# A helical minibinder against a Knr4/Smi1-like protein from Cardiobacterium valvarum

The target is a Knr4/Smi1-like domain-containing protein from Cardiobacterium valvarum, possibly just one domain of it, and the starting design is a 64-residue minibinder.

Target: MLNLTTLPIEYHEQDSRKQLYRATAAQIAACEEALHFHFENDYKNLLLQYGEGTIAYCIRTYSPEKIRREQSEWLARISEYWFWDDGADILSKAQVQASICLADTFNGDEIIYRDGHYYILPRDSETIYPVGDTFTTVADWLMTSGVIYEPIPANEWTFTPFTSKRDEEDA

Starting design: GVVSEEELKEVIEKLKKIVKKEGIKTPFEIHKAVYKFAMAEGIVLDDDQIDEAKKALQEFIKSQ

Predicted structure:
Amino acid sequence: MLNLTTLPIEYHEQDSRKQLYRATAAQIAACEEALHFHFENDYKNLLLQYGEGTIAYCIRTYSPEKIRREQSEWLARISEYWFWDDGADILSKAQVQASICLADTFNGDEIIYRDGHYYILPRDSETIYPVGDTFTTVADWLMTSGVIYEPIPANEWTFTPFTSKRDEEDA
Amino acid sequence: GVVSEEELKEVIEKLKKIVKKEGIKTPFEIHKAVYKFAMAEGIVLDDDQIDEAKKALQEFIKSQ
């Protein structure tokens, strides 16, 4: 069973810093205020405990600063290049435009949050997946269901911290 | 850095060497190899480039 509070930390091979990039409570509050929403508790705790990085080489968690700063560009892009016509019974375009993009996958599937519920906007399908109301459920679904990806082996359920800054060079 | 088409070809060739050296076979192993290479090299691949790399690696594995 996936538990987001006990993910083993795996630093990638050339990572010389070997540190987490945790959000602060102040950064979380600023994002919530700026975008007029509240983070779901599992995601908030993930940001506080682990921060920015990647779960199981698949799910990229965004910092509050990234979410806040990139929301308007994301909205502009999806408004101009709308892809998910087959998902209209799940969320209309207007409902997606009222959502917050919190995370994505390495392959470009976007994880959005609206009114206490998570959805996935897949890269390779015009549908929308309703995936639950906690980030733990979202991550478990992505990593185990086989709907978008083949199931990820449980021994690969790690957290690898990452910041947008280039992390290290060979010395 | 966003990679060019020429740079993507170089990335794919380097990934093929890794795949062969490490005996990578499964879709998840391919995914992990692409992820780890991009992170280690500090390069940015867009979604189409990632898809192209994974497909190229799948074809390479089939040809072995």

All structures and outcomes here come from computation, with no assay behind them.

The binder meets a largely loop-built surface with its second and third helices. From helix 2, Pro27 and Phe28 rest on the target's stretch from Glu150 to Glu156, while His31, Lys32, Val34, Tyr35 and Lys36 gather around the target's Tyr57 and Phe106. Met39 reaches the target's Phe162. Helix 3 adds Ile50 against Phe106 and polar contacts with the target's Asn107 and Arg123.

Each mutant is made from, and compared with, the best design so far, called the incumbent.

## 1. H31N

H31N is expected to reduce affinity sharply. In helix 2, the binder's His31 hydrogen-bonds to the backbone of the target's Tyr57 and packs against Phe106. Asparagine can also form hydrogen bonds but offers less packing surface, which may matter in these surroundings. The mutant has no reliable pose in which to check this, and the starting design remains the incumbent.

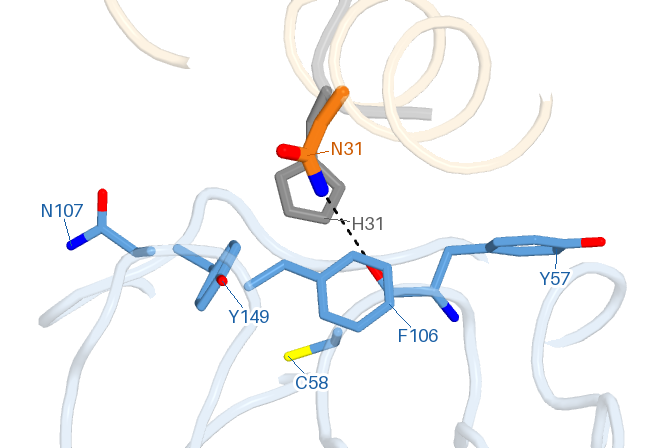
H31N near the target's Tyr57, Phe106 and Asn107, with the old side chain gray, the new one orange and target residues blue. The close-ups each come from a single predicted structure, whose polar contacts are dashed; the discussion ignores those that don't recur across predictions.

## 2. I50V

With I50V the modelled interface deteriorates, and the change is dropped. The binder's Ile50 leans from helix 3 onto the target's Phe106. Valine keeps the branched, nonpolar character but is one carbon smaller, so it plausibly covers the ring less well. The mutant cannot be placed on the target with confidence.

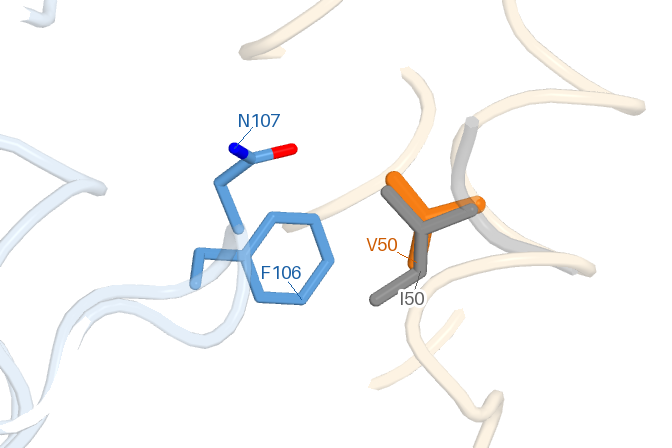
I50V beside the target's Phe106 and Asn107.

## 3. H31Q/G42Q

The pair H31Q/G42Q lowers predicted affinity and is set aside. Glutamine puts a flexible amide where the binder's His31 meets the target's Tyr57 backbone and Phe106. The binder's Gly42 has no steady target contact, but it lies in a loop, where glycine often permits a turn that other residues find awkward. The pose is uncertain, and either change could be responsible.

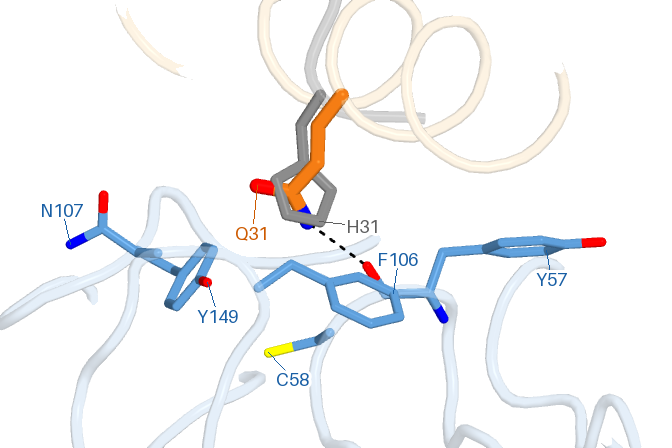
H31Q among the target's Tyr57, Phe106 and Tyr149.

## 4. H31S/V34M

H31S/V34M leaves predicted affinity about level, so the incumbent stays. The binder's Ser31 keeps the hydrogen bond to the target's Tyr57 backbone and touches both Tyr57 and Phe106, while Met34 takes over valine's packing on Phe106.

The pose shifts, however. The binder's Phe28 trades the target's Pro153 for Tyr57, its Ile30 reaches Phe106, and its Lys36 forms a salt bridge with the target's Glu10. Meanwhile the binder's Pro27 leaves Glu150, and its Tyr35 loses a hydrogen bond to the target's Thr54. Gains and losses appear to cancel. A small polar residue can evidently serve at position 31, at least alongside Met34.

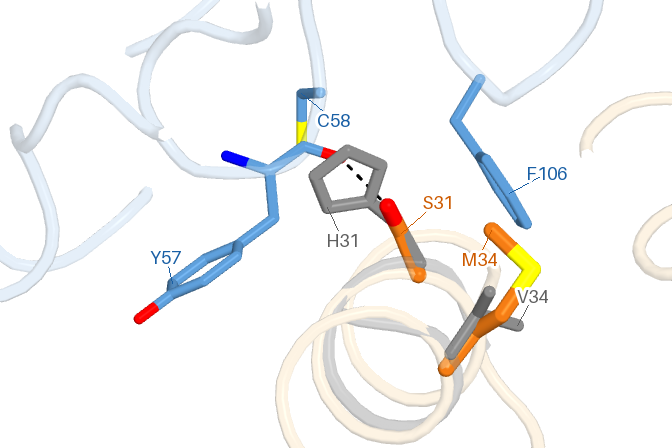
H31S/V34M near the target's Tyr57 and Phe106, with the old binder laid onto the new pose.

## 5. D48E

D48E makes no appreciable difference to the modelled interface and is not kept. The binder's Asp48, in helix 3, forms a salt bridge with the target's Arg123, whereas the longer glutamate finds no lasting partner despite having the same charge. This suggests that the bridge contributes little, as is common for ion pairs that compete with water.

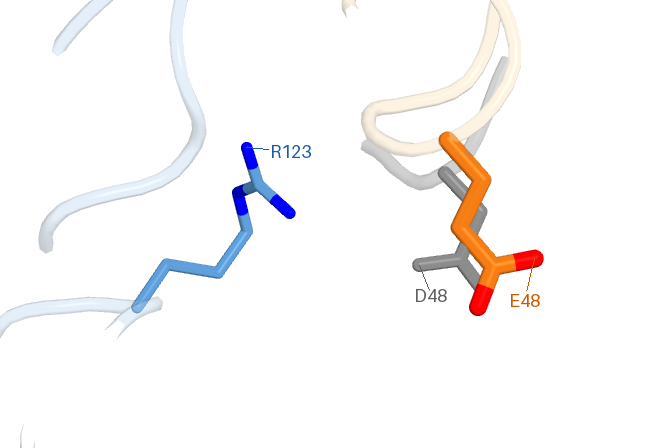
D48E and the target's Arg123.

## 6. K54T

A large fall in predicted affinity follows K54T, and the incumbent stands. The binder's Lys54 extends from helix 3 to hydrogen-bond with the target's Asn107. Threonine has a hydroxyl but is probably too short to span that gap, and it suits a helix less well. No dependable pose emerges.

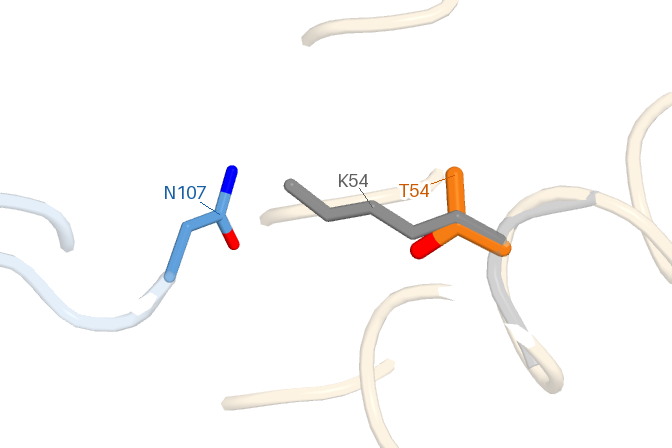
K54T near the target's Asn107, with the mutant laid onto the incumbent's pose.

## 7. K32Y/K36D

Under K32Y/K36D the modelled interface deteriorates severely, and both changes are discarded. The two binder lysines lie against the target's Tyr57, and Lys32 also forms a salt bridge with Glu156. Tyrosine cannot supply that charge, and aspartate brings a short acid toward an already acidic target. Both are plausible liabilities, but they are not tested apart and the pose is unresolved.

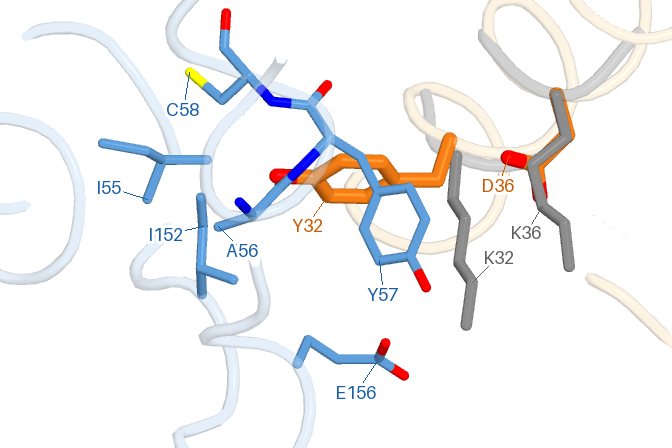
K32Y/K36D near the target's Tyr57 and Glu156, with the mutant laid onto the incumbent's pose.

## 8. H31Y/V34F

H31Y/V34F is expected to reduce affinity and is not carried forward. The binder's His31 and Val34, one helical turn apart, both touch the target's Phe106. Two larger rings may crowd it, and tyrosine is unlikely to reproduce histidine's hydrogen bond to the target's Tyr57 backbone. Without a trustworthy pose, both ideas remain inferences.

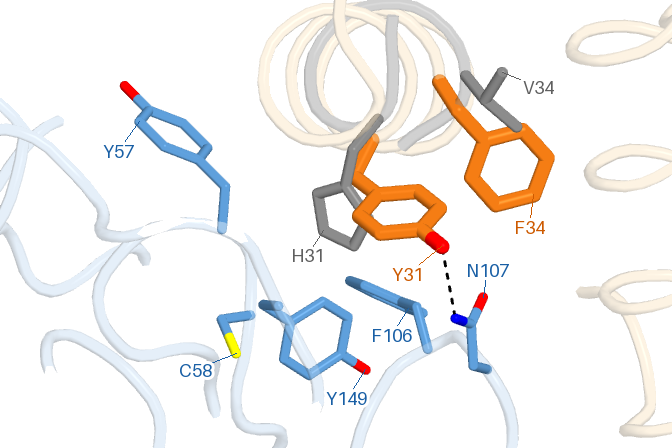
H31Y/V34F beside the target's Tyr57 and Phe106.

## 9. F28M

Predicted affinity drops steeply with F28M, which is rejected. Near the start of helix 2, the binder's Phe28 packs against the target's Ile152, Pro153 and Glu156. Methionine is also nonpolar, yet the mutant finds no convincing pose. The loop may need a broad, rigid face, of the kind that often stacks well on proline.

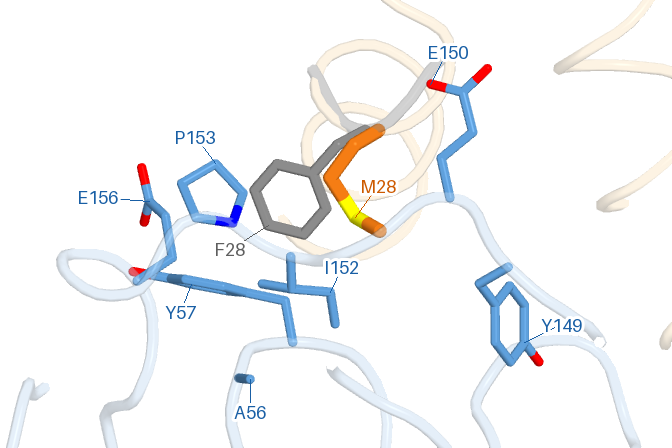
F28M near the target's Ile152, Pro153 and Glu156, with the mutant laid onto the incumbent's pose.

## 10. K32A/Y35I

K32A/Y35I greatly weakens the modelled interface, leaving the incumbent in place. Alanine removes the charge with which the binder's Lys32 pairs with the target's Glu156. The binder's Tyr35 hydrogen-bonds to the target's Thr54 and packs on Thr54, Tyr57 and Phe106, and isoleucine has neither its hydroxyl nor its reach. The pose becomes doubtful, and the cost cannot be divided between the changes.

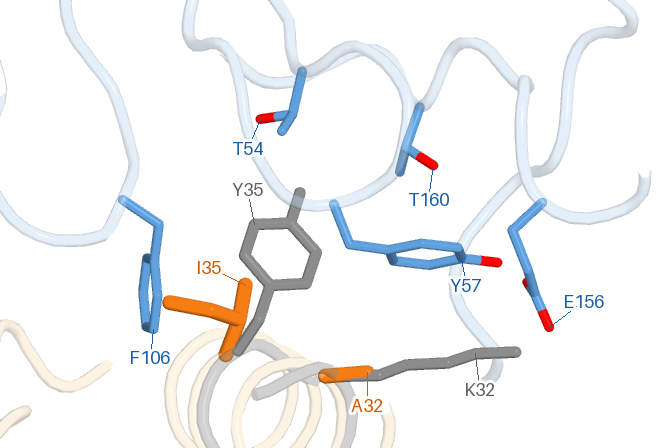
K32A/Y35I near the target's Thr54, Tyr57, Phe106 and Glu156, with the mutant laid onto the incumbent's pose.

## 11. K32N/E41S

The combination K32N/E41S is expected to reduce affinity greatly and is dropped. It yields no secure pose. The binder's Glu41 has no steady target contact, so suspicion falls on Lys32, whose long chain and charge engage the target's Tyr57 and Glu156. Tyrosine, alanine and asparagine at position 32 all accompany large losses, consistent with a need for the charge, though each comes with a second change.

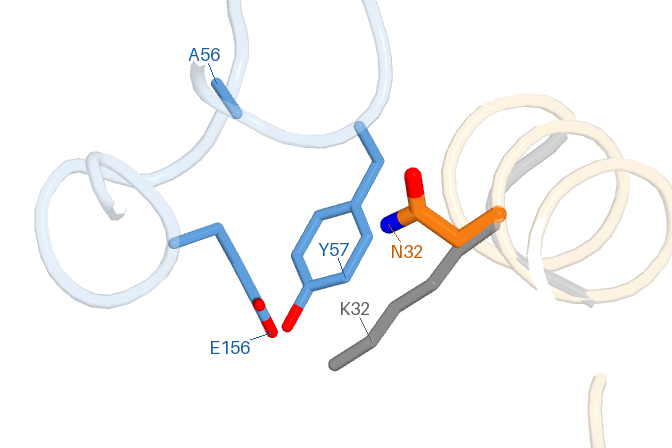
K32N near the target's Tyr57 and Glu156, with the mutant laid onto the incumbent's pose.

## 12. Y35M/K36H

The modelled interface is much poorer with Y35M/K36H, and neither change survives. Methionine, like isoleucine, lacks the ring and hydroxyl that the binder's Tyr35 presents to the target's Thr54, Tyr57 and Phe106. Histidine also shortens the side chain at binder position 36, which lay on Tyr57. The loss of tyrosine is a likely cause, but it is not isolated and the pose is unreliable.

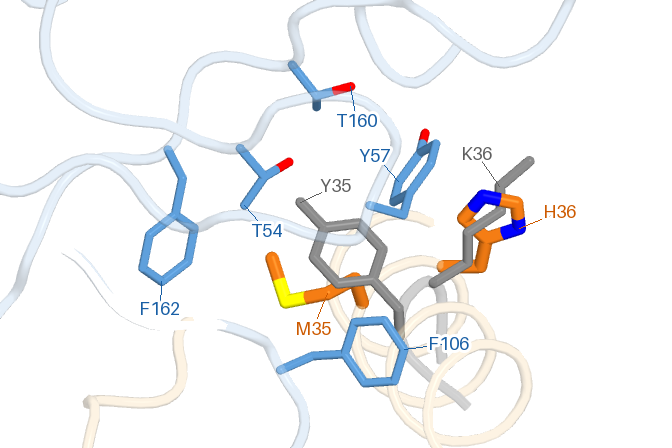
Y35M/K36H near the target's Thr54, Tyr57 and Phe106.

## 13. F28Y/H31L

F28Y/H31L brings a large loss of predicted affinity and is discarded. Tyrosine adds a hydroxyl to the binder ring that sits against the target's Ile152 and Pro153. Leucine at binder position 31 has no polar group to offer the target's Tyr57 backbone. Either could explain the lack of a well-defined pose, so tyrosine at 28 cannot be judged alone.

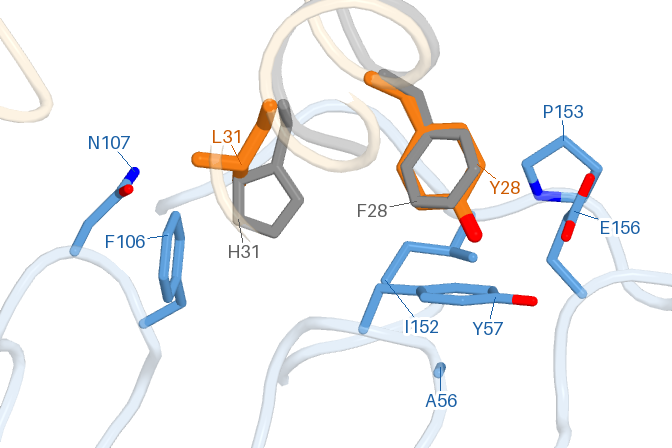
F28Y/H31L near the target's Tyr57, Phe106, Ile152 and Pro153, with the mutant laid onto the incumbent's pose.

## 14. K21A/D47A

K21A/D47A is expected to enhance affinity greatly, and this mutant becomes the incumbent. Binder position 21, in helix 1, has no steady target contact before or after. In helix 3, Asp47 packs on the target's Arg123 and makes a backbone hydrogen bond with it, whereas Ala47 only grazes Asn107, Gly108 and Arg123.

Elsewhere, the binder's Asp51 now packs on Arg123, and its Phe28 gains the target's Tyr57. Removing a charged side chain from a close approach may let the binder settle better, and alanine favors helices at either site. Neither change can take the credit alone.

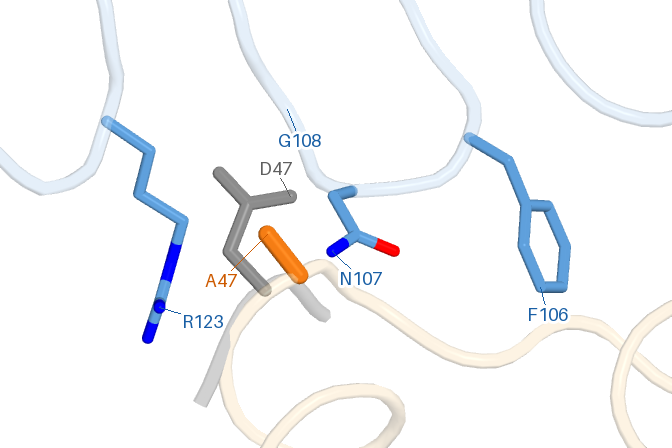
D47A beside the target's Asn107, Gly108 and Arg123.

## 15. K54L

On the new incumbent, K54L makes the modelled interface deteriorate sharply and is not kept. The binder's Leu54 only brushes the target's Asn107, with which lysine formed a hydrogen bond, and a new contact between the binder's His31 and the target's Tyr149 does not compensate. Leucine suits helices well, so this result and K54T together point to a need for a long hydrogen-bond donor.

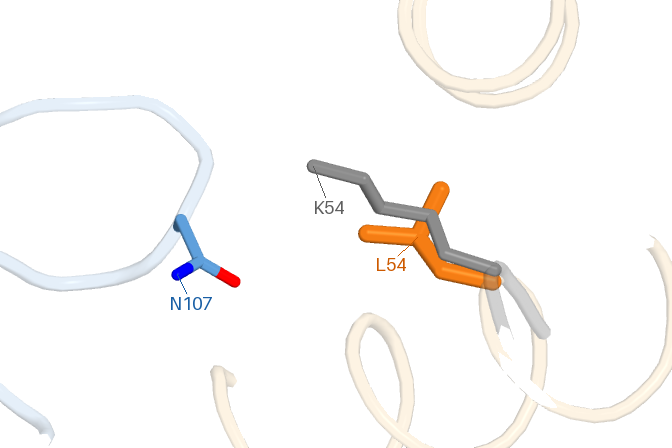
K54L and the target's Asn107.

## 16. H31I

H31I is expected to reduce affinity by a wide margin, so the incumbent holds. In that design the binder's His31 packs on the target's Tyr57 and Phe106 and still hydrogen-bonds to the Tyr57 backbone. Isoleucine gives no credible pose. Like leucine, it would probably cover a polar backbone group without supplying a partner for it.

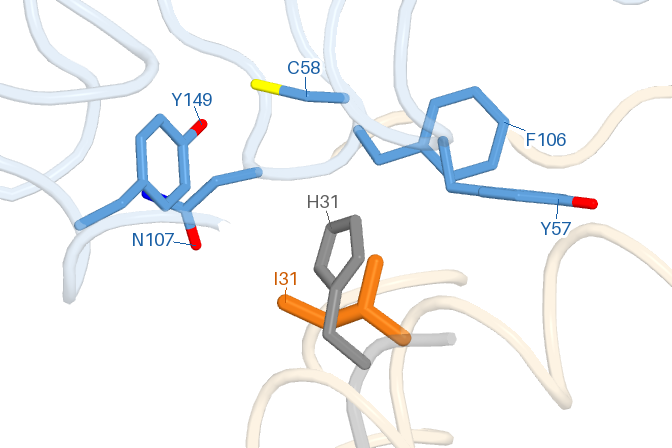
H31I among the target's Tyr57, Phe106 and Tyr149.

## 17. F37Y/A38V

With F37Y/A38V the modelled interface improves, and both changes join the incumbent. Both lie in the binder's helix 2. Position 37 has no steady target contact with either ring, but Val38 reaches the target's Phe106, which alanine did not. Fuller nonpolar cover of that ring is the likelier source of the gain, although an indirect effect of Tyr37 cannot be excluded.

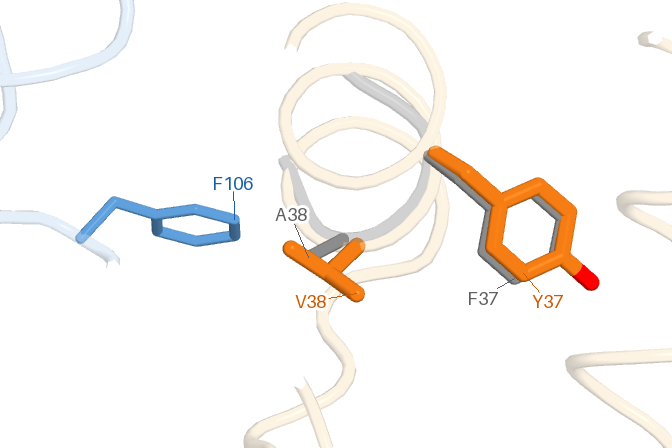
F37Y/A38V with the target's Phe106.

## 18. H31N

Made on this incumbent, H31N is expected to enhance affinity and is adopted. The binder's Asn31 keeps the hydrogen bond to the target's Tyr57 backbone but gives up histidine's packing on Tyr57 and Phe106. The binder's Tyr35 gains a contact with the target's Thr160.

The same change is very costly in the starting design, so its effect depends on the background. Perhaps, with Val38 on Phe106 and Phe28 on Tyr57, histidine's packing has become dispensable. The contacts alone do not settle the reason for the reversal.

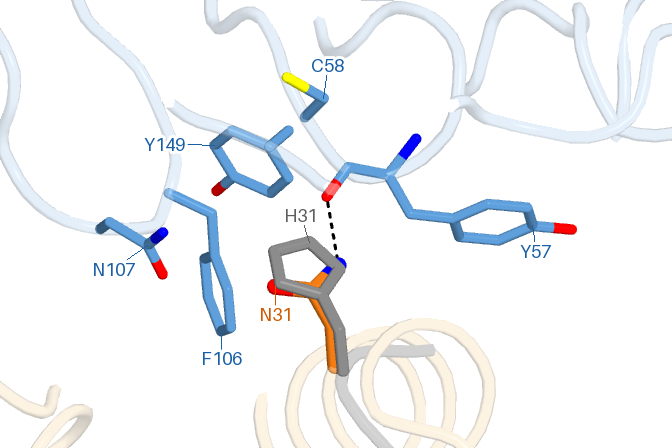
H31N near the target's Tyr57, Phe106 and Tyr149.

## The final design

The best design overall carries K21A/H31N/F37Y/A38V/D47A. Its interface is modelled with confidence, and its predicted affinity is far above that of the starting design.

Final design: GVVSEEELKEVIEKLKKIVKAEGIKTPFEINKAVYKYVMAEGIVLDADQIDEAKKALQEFIKSQ

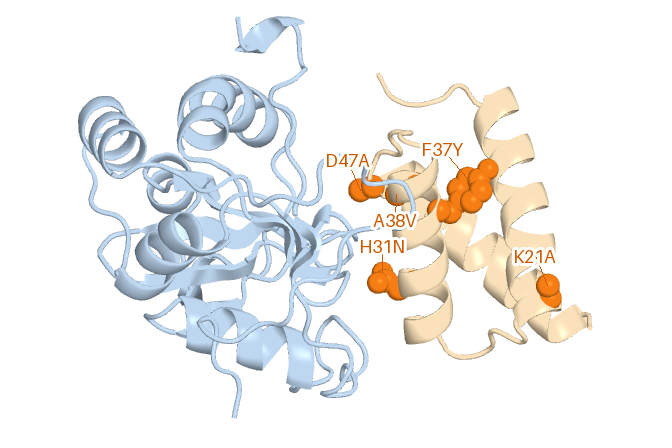
The whole final complex, with the target pale blue, the binder pale orange and the side chains that differ from the start as orange spheres.

## What this target wants from a binder

The predictions favor close nonpolar cover of the target's Phe106, supplied by the binder's Val34, Tyr35, Val38 and Ile50. Tyr35 also hydrogen-bonds to the target's Thr54, and the binder's Phe28 spreads its ring over Tyr57, Ile152 and Pro153. Valine at 50 and methionine at 28 each fare worse, as do the pairs that remove Tyr35 or put larger rings at 31 and 34.

Three further binder positions call for polar side chains. Position 31 favors a compact hydrogen-bonding partner for the target's Tyr57 backbone, with asparagine preferred to histidine only in the improved background; leucine and isoleucine are best avoided. Position 32 appears to need lysine's length and charge for the target's Tyr57 and Glu156, though the evidence comes from paired changes. Position 54 favors a long donor that reaches the target's Asn107, and neither threonine nor leucine substitutes for lysine.

Around the target's Arg123 the predictions are more permissive. The binder's Asp48 and Asp51 both form salt bridges with it in the final design, but the first can be lost at little predicted cost, and alanine at 47, together with alanine at 21, is favored over the original charged residues.